# Reading a minibinder's interface with a helix-turn-helix regulator

The binder covers a mostly helical surface on a helix-turn-helix transcriptional regulator from Actinomycetes, where hydrophobic side chains lie among charged and polar ones. All structures and binding effects described here, however plausible, are computed predictions rather than measurements.

Target sequence: MDVNPVPVRRGPRTSQAMLVPGGPAERIAILSPREREAVRLVAEGLSNAEITQRLVISPATAKAHVNRALRKCGCRDRAQLVILAYEGGLVKVGGRTG

Starting 87-residue minibinder: DDDDDDDDDDDEEILENINSIARYILRAVRRGRKVSFGFGGSSSSSSSAIAIALAYFRRIARNHPRIAANIERRASILEELAAEARA

The predicted pose of the binder on its target:
């Protein structure tokens, strides 16, 4: 069941809010596996350079994953993406100790 | 001797990311409003947003000891705001 997480093109609409169905967990579910992994690393505090090394990709590819995640999730910047990752359950506040 | 000295550029990028989050939260908290992150009607309380930012700052500080003191200074400001918001 390898369905594209991006919905079928309906037209050249510019509003990304129309493509994002709801809360943080649902927005994260739209992300591709690579985009989700990049977002998790962003929320864990890794720089773009550290993400490129961890995922074994180029710096340009790492930036592209983050930028696509911003667009898909309806986030305007990295700050909102970080908050989304925590509220969506990719990273837990203080729950990783142990 | 300058094999990875480009770390200073990464430090500036990371600090700017931290400042962006802090500035966004500070603006919302000082207005006495709940923090809205624009997730299609989703909103977090100021305390929840500050807790998330602190968790993020702590992870960055752990990974970037060269700028940890600067990050902790920002984190202390957010902690003071959280205490004031609860008072």
């Amino acid at each position: 069941m390898d369905v594209n997480p991006v919905p079928v093109r309906r037209g050249p609409r510019t509003s990304q809010a129309m493509l994002v169905p709801g809360g943080p967990a649902e927005r994260i579910a739209i992300l591709s596996p690579r985009e989700r992994e990049a977002v998790r690393l962003v929320a864990e505090g890794l720089s773009n350079a550290e993400i490129t090394q961890r995922l074994v990709i180029s710096p340009a590819t790492a930036k592209a994953h983050v930028n696509r995640a911003l667009r898909k999730c309806g986030c305007r910047d990295r700050a909102q993406l970080v908050i989304l990752a925590y509220e969506g359950g990719l990273v837990k506040v203080g729950g990783r100790t142990g | 001797d300058d094999d990875d000295d480009d770390d200073d550029d990464d430090d500036e990028e990371i600090l700017e990311n931290i400042n962006s989050i802090a500035r966004y939260i500070l603006r919302a908290v000082r207005r006495g409003r709940k923090v809205s992150f624009g997730f299609g009607g989703s909103s977090s309380s100021s305390s929840s947003a500050i807790a998330i930012a602190l968790a993020y700052f702590r992870r960055i500080a752990r990974n970037h000891p060269r700028i940890a003191a600067n990050i902790e200074r920002r984190a202390s400001i957010l902690e003071e705001l959280a205490a004031e918001a609860r008072a």

Each round mutates the reference, meaning the best design so far. Residues belong to the binder unless assigned to the target.

## Round 1

Ile21 in helix 1 rests on target Ala79, and Tyr56 in helix 2 on target Ala43, Val82 and Tyr86. What does p.Ile21Leu/p.Tyr56Lys do?

Predicted affinity decreases sharply, and no reliable pose emerges. Replacing an aromatic ring with a charge on a hydrophobic patch is the likelier cause.

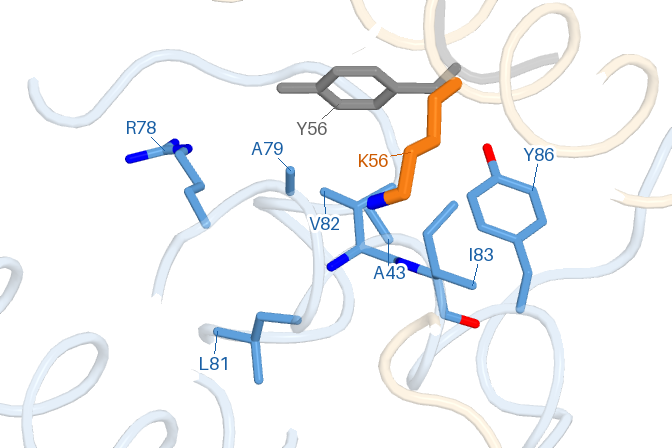
p.Tyr56Lys overlaid on the reference pose near target Ala43, Val82 and Tyr86, with the old side chain gray, the new one orange and target residues blue. Here and below, any dashes link polar atoms that lie close in one sampled model; a bond that most other predictions lack is treated as absent in the text.

## Round 2

Loop residue Phe37 contacts target Ile83, Tyr56 covers its patch, and Asn63 in helix 2 grazes target Glu44, Gly45, Leu46 and Glu50. How does p.Phe37Arg/p.Tyr56Glu/p.Asn63Gln fare?

It is predicted to destabilize the complex greatly, leaving the pose uncertain. Charges probably suit neither aromatic site.

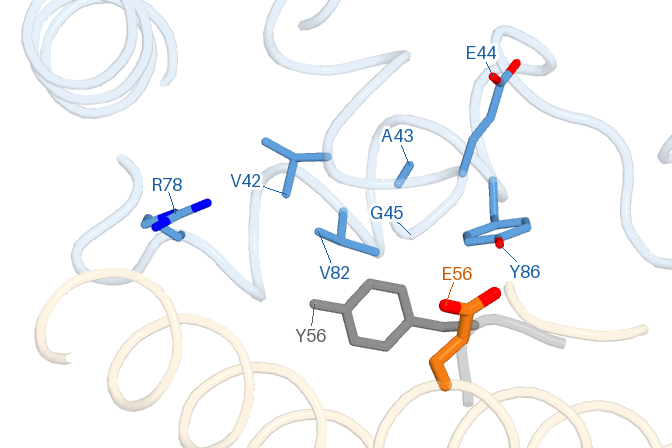
p.Tyr56Glu beside target Ala43, Val82 and Tyr86.

## Round 3

Loop residue Phe39 contacts target Arg27, Cys75, Ile83 and Leu84, with a backbone hydrogen bond to that arginine. What follows from p.Phe39His/p.Tyr56Leu, which also alters the residue against target Val82?

Predicted affinity decreases steeply, with no trustworthy pose. Hydrophobicity alone may be insufficient at 56, although the more polar His39 could also be responsible.

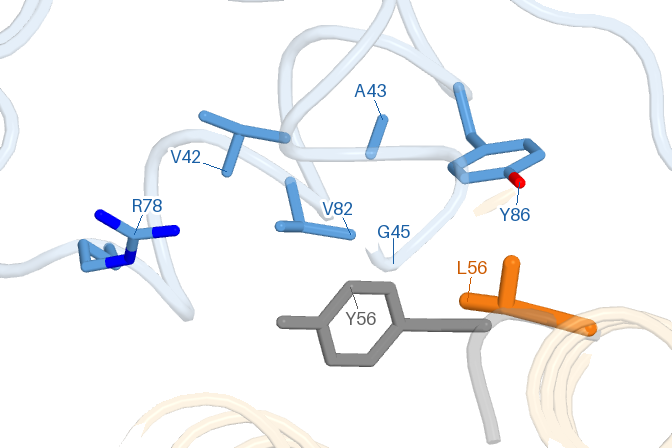
p.Tyr56Leu near target Ala43, Val82 and Tyr86.

## Round 4

Glu13 in helix 1 hydrogen-bonds to target Asn48, while Ile52 in helix 2 lies against target Ile83, Tyr86 and Glu87. What is expected of p.Glu13Leu/p.Ile52Val?

The pair is predicted to destabilize the complex, and its placement is uncertain. Leucine's side chain cannot hydrogen-bond and valine fills less space, so either could contribute.

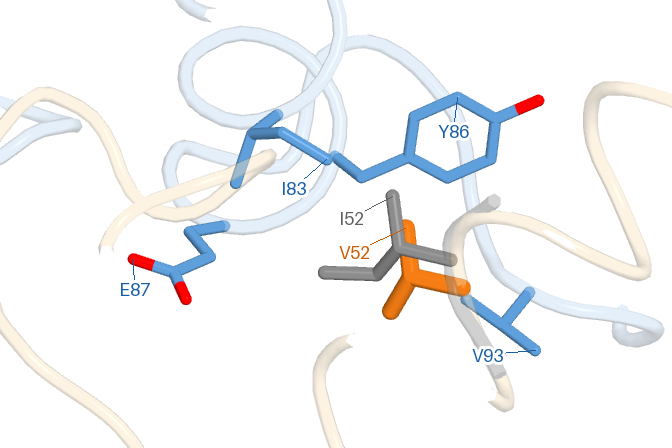
p.Ile52Val overlaid on the reference pose by target Ile83, Tyr86 and Glu87.

## Round 5

Ile14 in helix 1 touches target Ser47, and Tyr56 spans target Ala43, Val82 and Tyr86. Where does p.Ile14Glu/p.Tyr56Ser lead?

Predicted affinity decreases greatly, without a dependable pose. Serine is presumably too small to cover the patch, and Glu14 sacrifices a nonpolar side chain too.

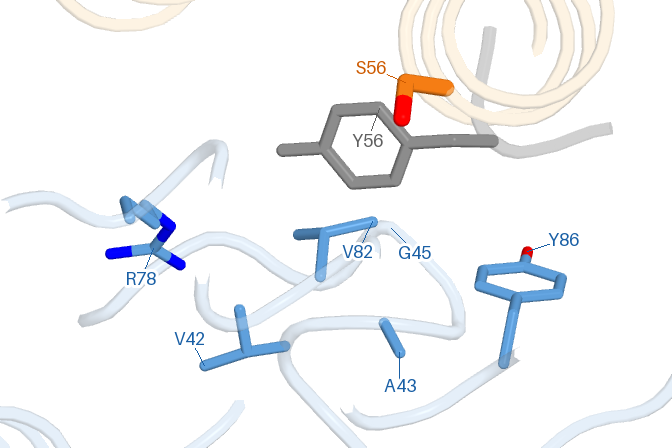
p.Tyr56Ser overlaid on the reference pose near target Ala43, Val82 and Tyr86.

## Round 6

In helix 2, Ala51 brushes target Val93. Arg59 leans on target Glu44 and hydrogen-bonds to target Tyr86 and the Lys92 backbone. What does p.Ala51Gly/p.Arg59Ile change?

Predicted affinity decreases. Gly51 has no lasting contact and Ile59 only skims target Glu44 and Tyr86, though the Gly38 backbone gains a bond to target Arg27. Losing arginine's hydrogen bonds probably costs more, and glycine may loosen the helix.

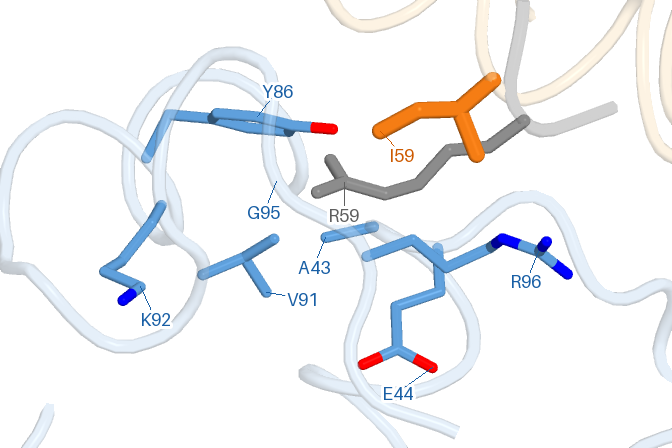
p.Arg59Ile among target Glu44, Tyr86 and Lys92.

## Round 7

With Glu13 bonded to target Asn48 and Tyr56 on its hydrophobic patch, how does p.Glu13Ile/p.Tyr56Lys compare?

It is predicted to destabilize the complex severely, and no convincing pose forms. Every Tyr56 replacement so far accompanies a large loss, which implicates the ring, although none is tested alone.

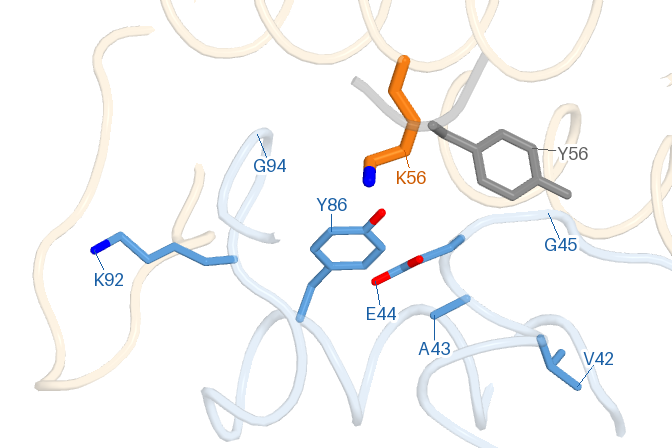
p.Tyr56Lys near target Ala43, Glu44 and Tyr86.

## Round 8

Phe39 sits against target Arg27, Cys75, Ile83 and Leu84, whereas Ser48 in helix 2 has no stable partner. What comes of p.Phe39Met/p.Ser48Arg?

Predicted affinity increases greatly, and this becomes the reference. The binder shifts, and Arg48 forms a salt bridge with target Glu87. Met39 keeps the backbone bond to target Arg27 and adds one to the target Gly74 backbone. Tyr24 now hydrogen-bonds to target Gln80, and Phe37 reaches target Pro24 and Leu84. Charge pairing and a better-seated loop may both help.

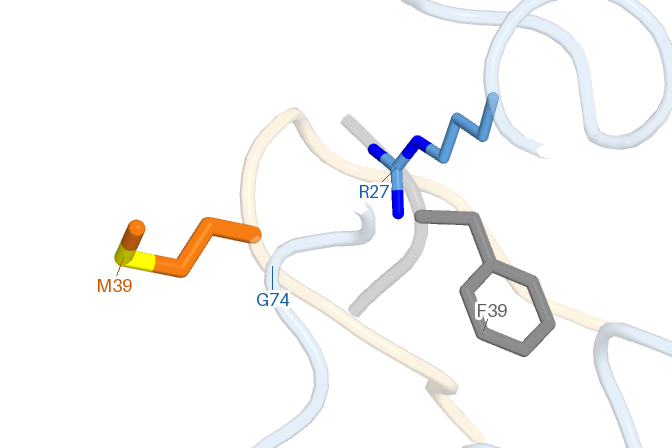
p.Phe39Met by target Arg27 and Gly74, with the old binder overlaid on the new pose.

## Round 9

In helix 1, Ser20 scarcely reaches target Ala79, while Ile21 now contacts target Ala79 and Val82. What is the effect of p.Ser20Gln/p.Ile21Leu?

The pair is predicted to stabilize the complex and is carried forward. Gln20 lies against target Asp77 and Ala79, and Leu21 against target Ala79 and Ile83. Longer reach and different branching probably improve the fit. This also points to Lys56 as the problem in round 1.

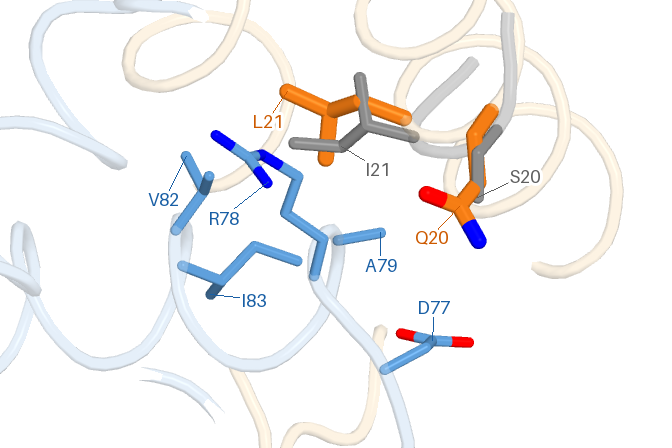
p.Ser20Gln/p.Ile21Leu beside target Asp77, Ala79, Val82 and Ile83.

## Round 10

Asp10 in helix 1 hydrogen-bonds to target Ser47, close to target Glu50. Asn63 grazes target Glu44 and Leu46, and Leu81 in helix 3 has no steady target contact. How does p.Asp10Asn/p.Asn63Arg/p.Leu81Arg perform?

Predicted affinity increases, and all three mutations enter the reference. Asn10 hydrogen-bonds to target Ser47 and Glu50, plausibly replacing repulsion with attraction. Arg63 bonds to the target Glu44 backbone and rests on target Leu46, while Arg81 remains uninvolved. Their individual shares are unknown.

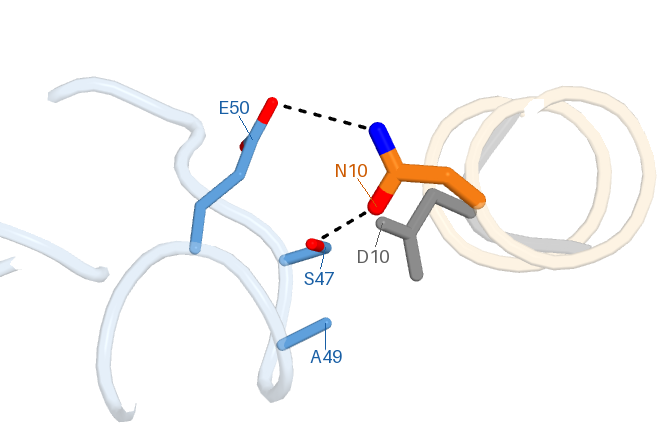
p.Asp10Asn near target Ser47 and Glu50.

## Round 11

Ile25 in helix 1 and Arg62 in helix 2 lack steady target contacts, while loop residue His64 hydrogen-bonds to target Glu50. What happens with p.Ile25Leu/p.Arg62Lys/p.His64Arg?

Predicted affinity decreases sharply, so the reference stands. Leu25 and Lys62 stay unengaged, yet Arg64 forms a salt bridge with target Glu50 and bonds to the target Gly45 backbone. Tyr56 loses that glycine, and Arg63 nears the like-charged target Arg54. These contacts explain the large loss poorly.

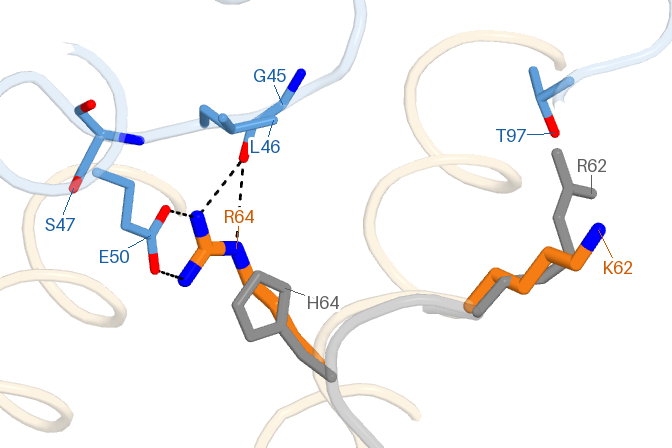
p.Arg62Lys/p.His64Arg with target Gly45, Glu50 and Thr97.

## Round 12

Phe37 now touches target Pro24, Gln80, Ile83, Leu84 and Glu87, and Ile52 meets target Ile83, Tyr86 and Glu87. What does p.Phe37Trp/p.Ile52Thr bring?

It is predicted to destabilize the complex substantially. Trp37 loses target Pro24 and Gln80, and the Gly38 backbone loses its bond to target Gln80. Thr52 hydrogen-bonds to target Glu87 but leaves target Ile83. The larger ring may unseat the loop while threonine weakens hydrophobic packing.

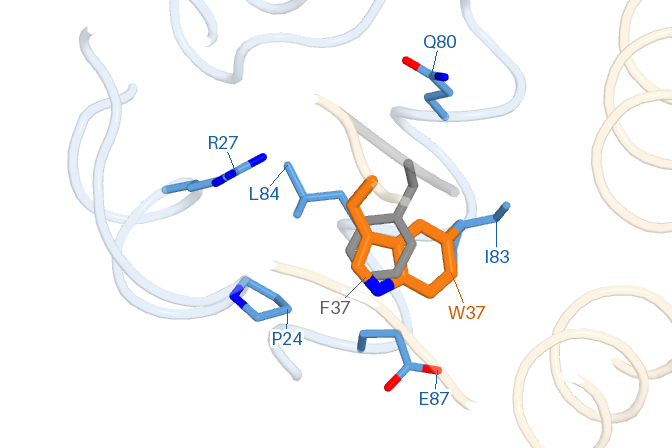
p.Phe37Trp amid target Pro24, Gln80, Ile83 and Leu84.

## Round 13

Leu21 contacts target Ala79 and Ile83, and Ala55 in helix 2 meets target Tyr86 and Val93. Which way does p.Leu21Ile/p.Ala55Val move the prediction?

Predicted affinity decreases. Ile21 trades target Ile83 for Val82. Val55 keeps alanine's partners, but Arg59 stops resting on target Glu44 and Val91. Leucine may fit better at 21, or valine may crowd helix 2.

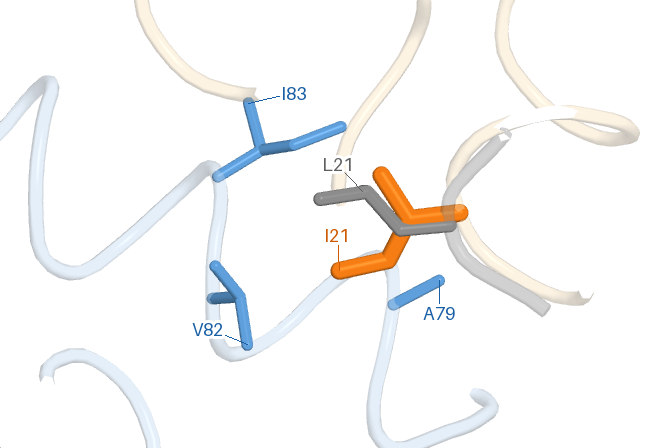
p.Leu21Ile against target Ala79, Val82 and Ile83.

## Round 14

Asn10 bonds to target Ser47 and Glu50, Ile25 has no regular target partner, and Arg63 engages the target Glu44 backbone and Leu46. What results from p.Asn10Tyr/p.Ile25Ser/p.Arg63Lys?

The trio is predicted to destabilize the complex markedly. The pose moves, Tyr10 and Ser25 make no lasting contact, and Lys63 lies on target Gly45 and Leu46 without the backbone bond. Glu13 gains a salt bridge with target Arg78 but loses target Ser47 and the Asn48 backbone. Lost hydrogen bonds are a likely cause.

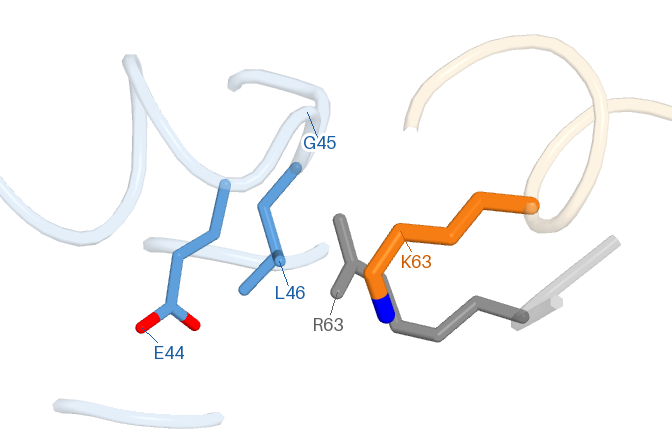
p.Arg63Lys beside target Glu44, Gly45 and Leu46.

## Round 15

Gln20 rests on target Ala79, and Ile25 makes no consistent target contact. What is the outcome of p.Gln20Ser/p.Ile25Phe?

Predicted affinity decreases greatly. Ser20 hardly reaches target Ala79. Phe25 gains target Ile83, but Phe37 and Gly38 lose target Gln80, and Met39 loses its bond to target Arg27. The added ring may displace the loop.

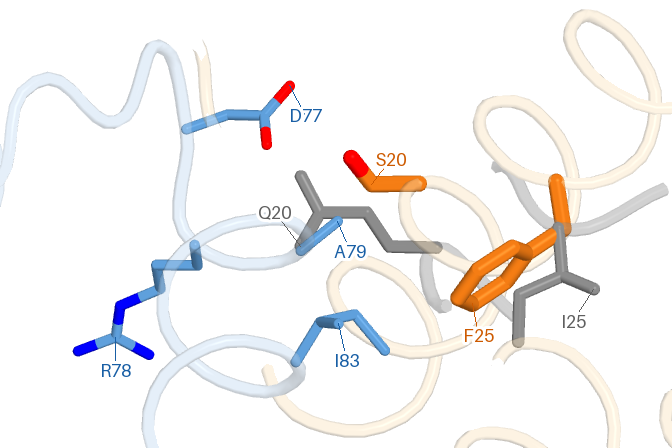
p.Gln20Ser/p.Ile25Phe near target Ala79 and Ile83.

## Round 16

Glu13 lies against target Ser47 and hydrogen-bonds to target Asn48, including its backbone. Loop residue Val35 skims target Ile83. How does p.Glu13Asn/p.Val35Gly turn out?

It is predicted to destabilize the complex strongly. Neither new residue holds a contact, and the binder shifts. Arg63 gains a salt bridge with target Glu50, but Asn10 loses its bond to target Ser47, and Phe37 leaves target Pro24 and Gln80. Asparagine may be too short, and glycine too flexible.

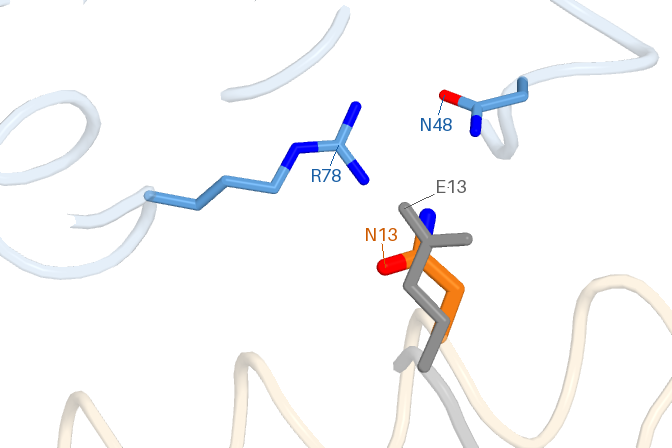
p.Glu13Asn near target Asn48 and Arg78, with the old binder overlaid on the new pose.

## Round 17

Phe37 and Ile52 share target Ile83 and Glu87, while Ala55 touches target Tyr86 and Val93. What does p.Phe37Glu/p.Ile52Arg/p.Ala55Pro do?

Predicted affinity decreases steeply, and no credible pose remains. Two charges land on a largely hydrophobic surface, and proline probably disrupts helix 2.

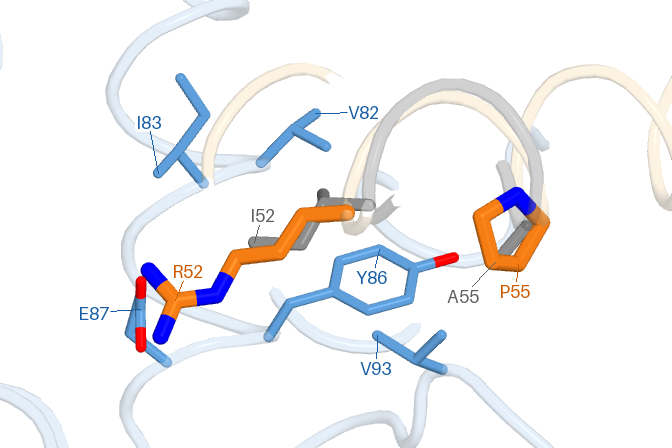
p.Ile52Arg/p.Ala55Pro overlaid on the reference pose by target Ile83, Tyr86 and Val93.

## What this target wants

The best design comes from round 10 and carries p.Asp10Asn/p.Ser20Gln/p.Ile21Leu/p.Phe39Met/p.Ser48Arg/p.Asn63Arg/p.Leu81Arg. Its interface is modelled confidently, and its predicted affinity is far above that of the starting design.

Final sequence: DDDDDDDDDNDEEILENINQLARYILRAVRRGRKVSFGMGGSSSSSSRAIAIALAYFRRIARRHPRIAANIERRASILEERAAEARA

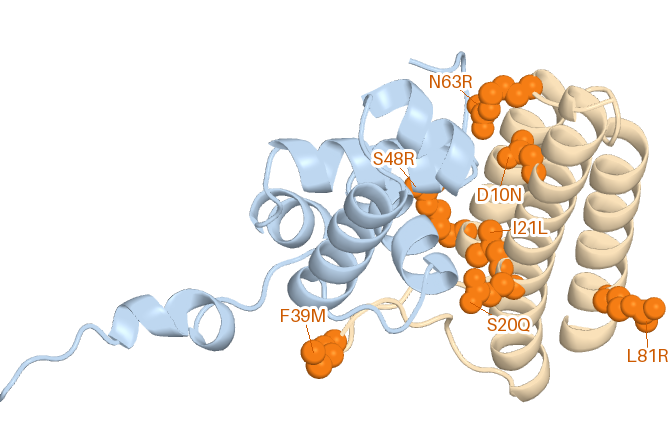
The final complex, with the target pale blue, the binder pale orange and side chains that differ from the start as orange spheres.

The predictions favor well-fitted hydrophobic side chains around target Ala79, Val82, Ile83 and Tyr86: Leu21, Phe37, Ile52, a small Ala55 and aromatic Tyr56. Gln20 and Tyr24 extend this packing, while the backbone at Gly38 and Met39 ties the loop to target Gln80, Arg27 and Gly74.

Around that core, they favor polar partners: neutral Asn10 and His64 for target Glu50, Glu13 for target Asn48, Arg48 for target Glu87, and the long hydrogen-bond donors Arg59 and Arg63 near target Glu44.

They disfavor charges at 37, 52 and 56, extra bulk at 37, proline in helix 2 and shorter side chains at 13 and 20. Replacing Ile25 also always accompanies a large predicted loss, despite its lack of steady target contact. Because the mutations come in groups, each single-position preference remains an inference.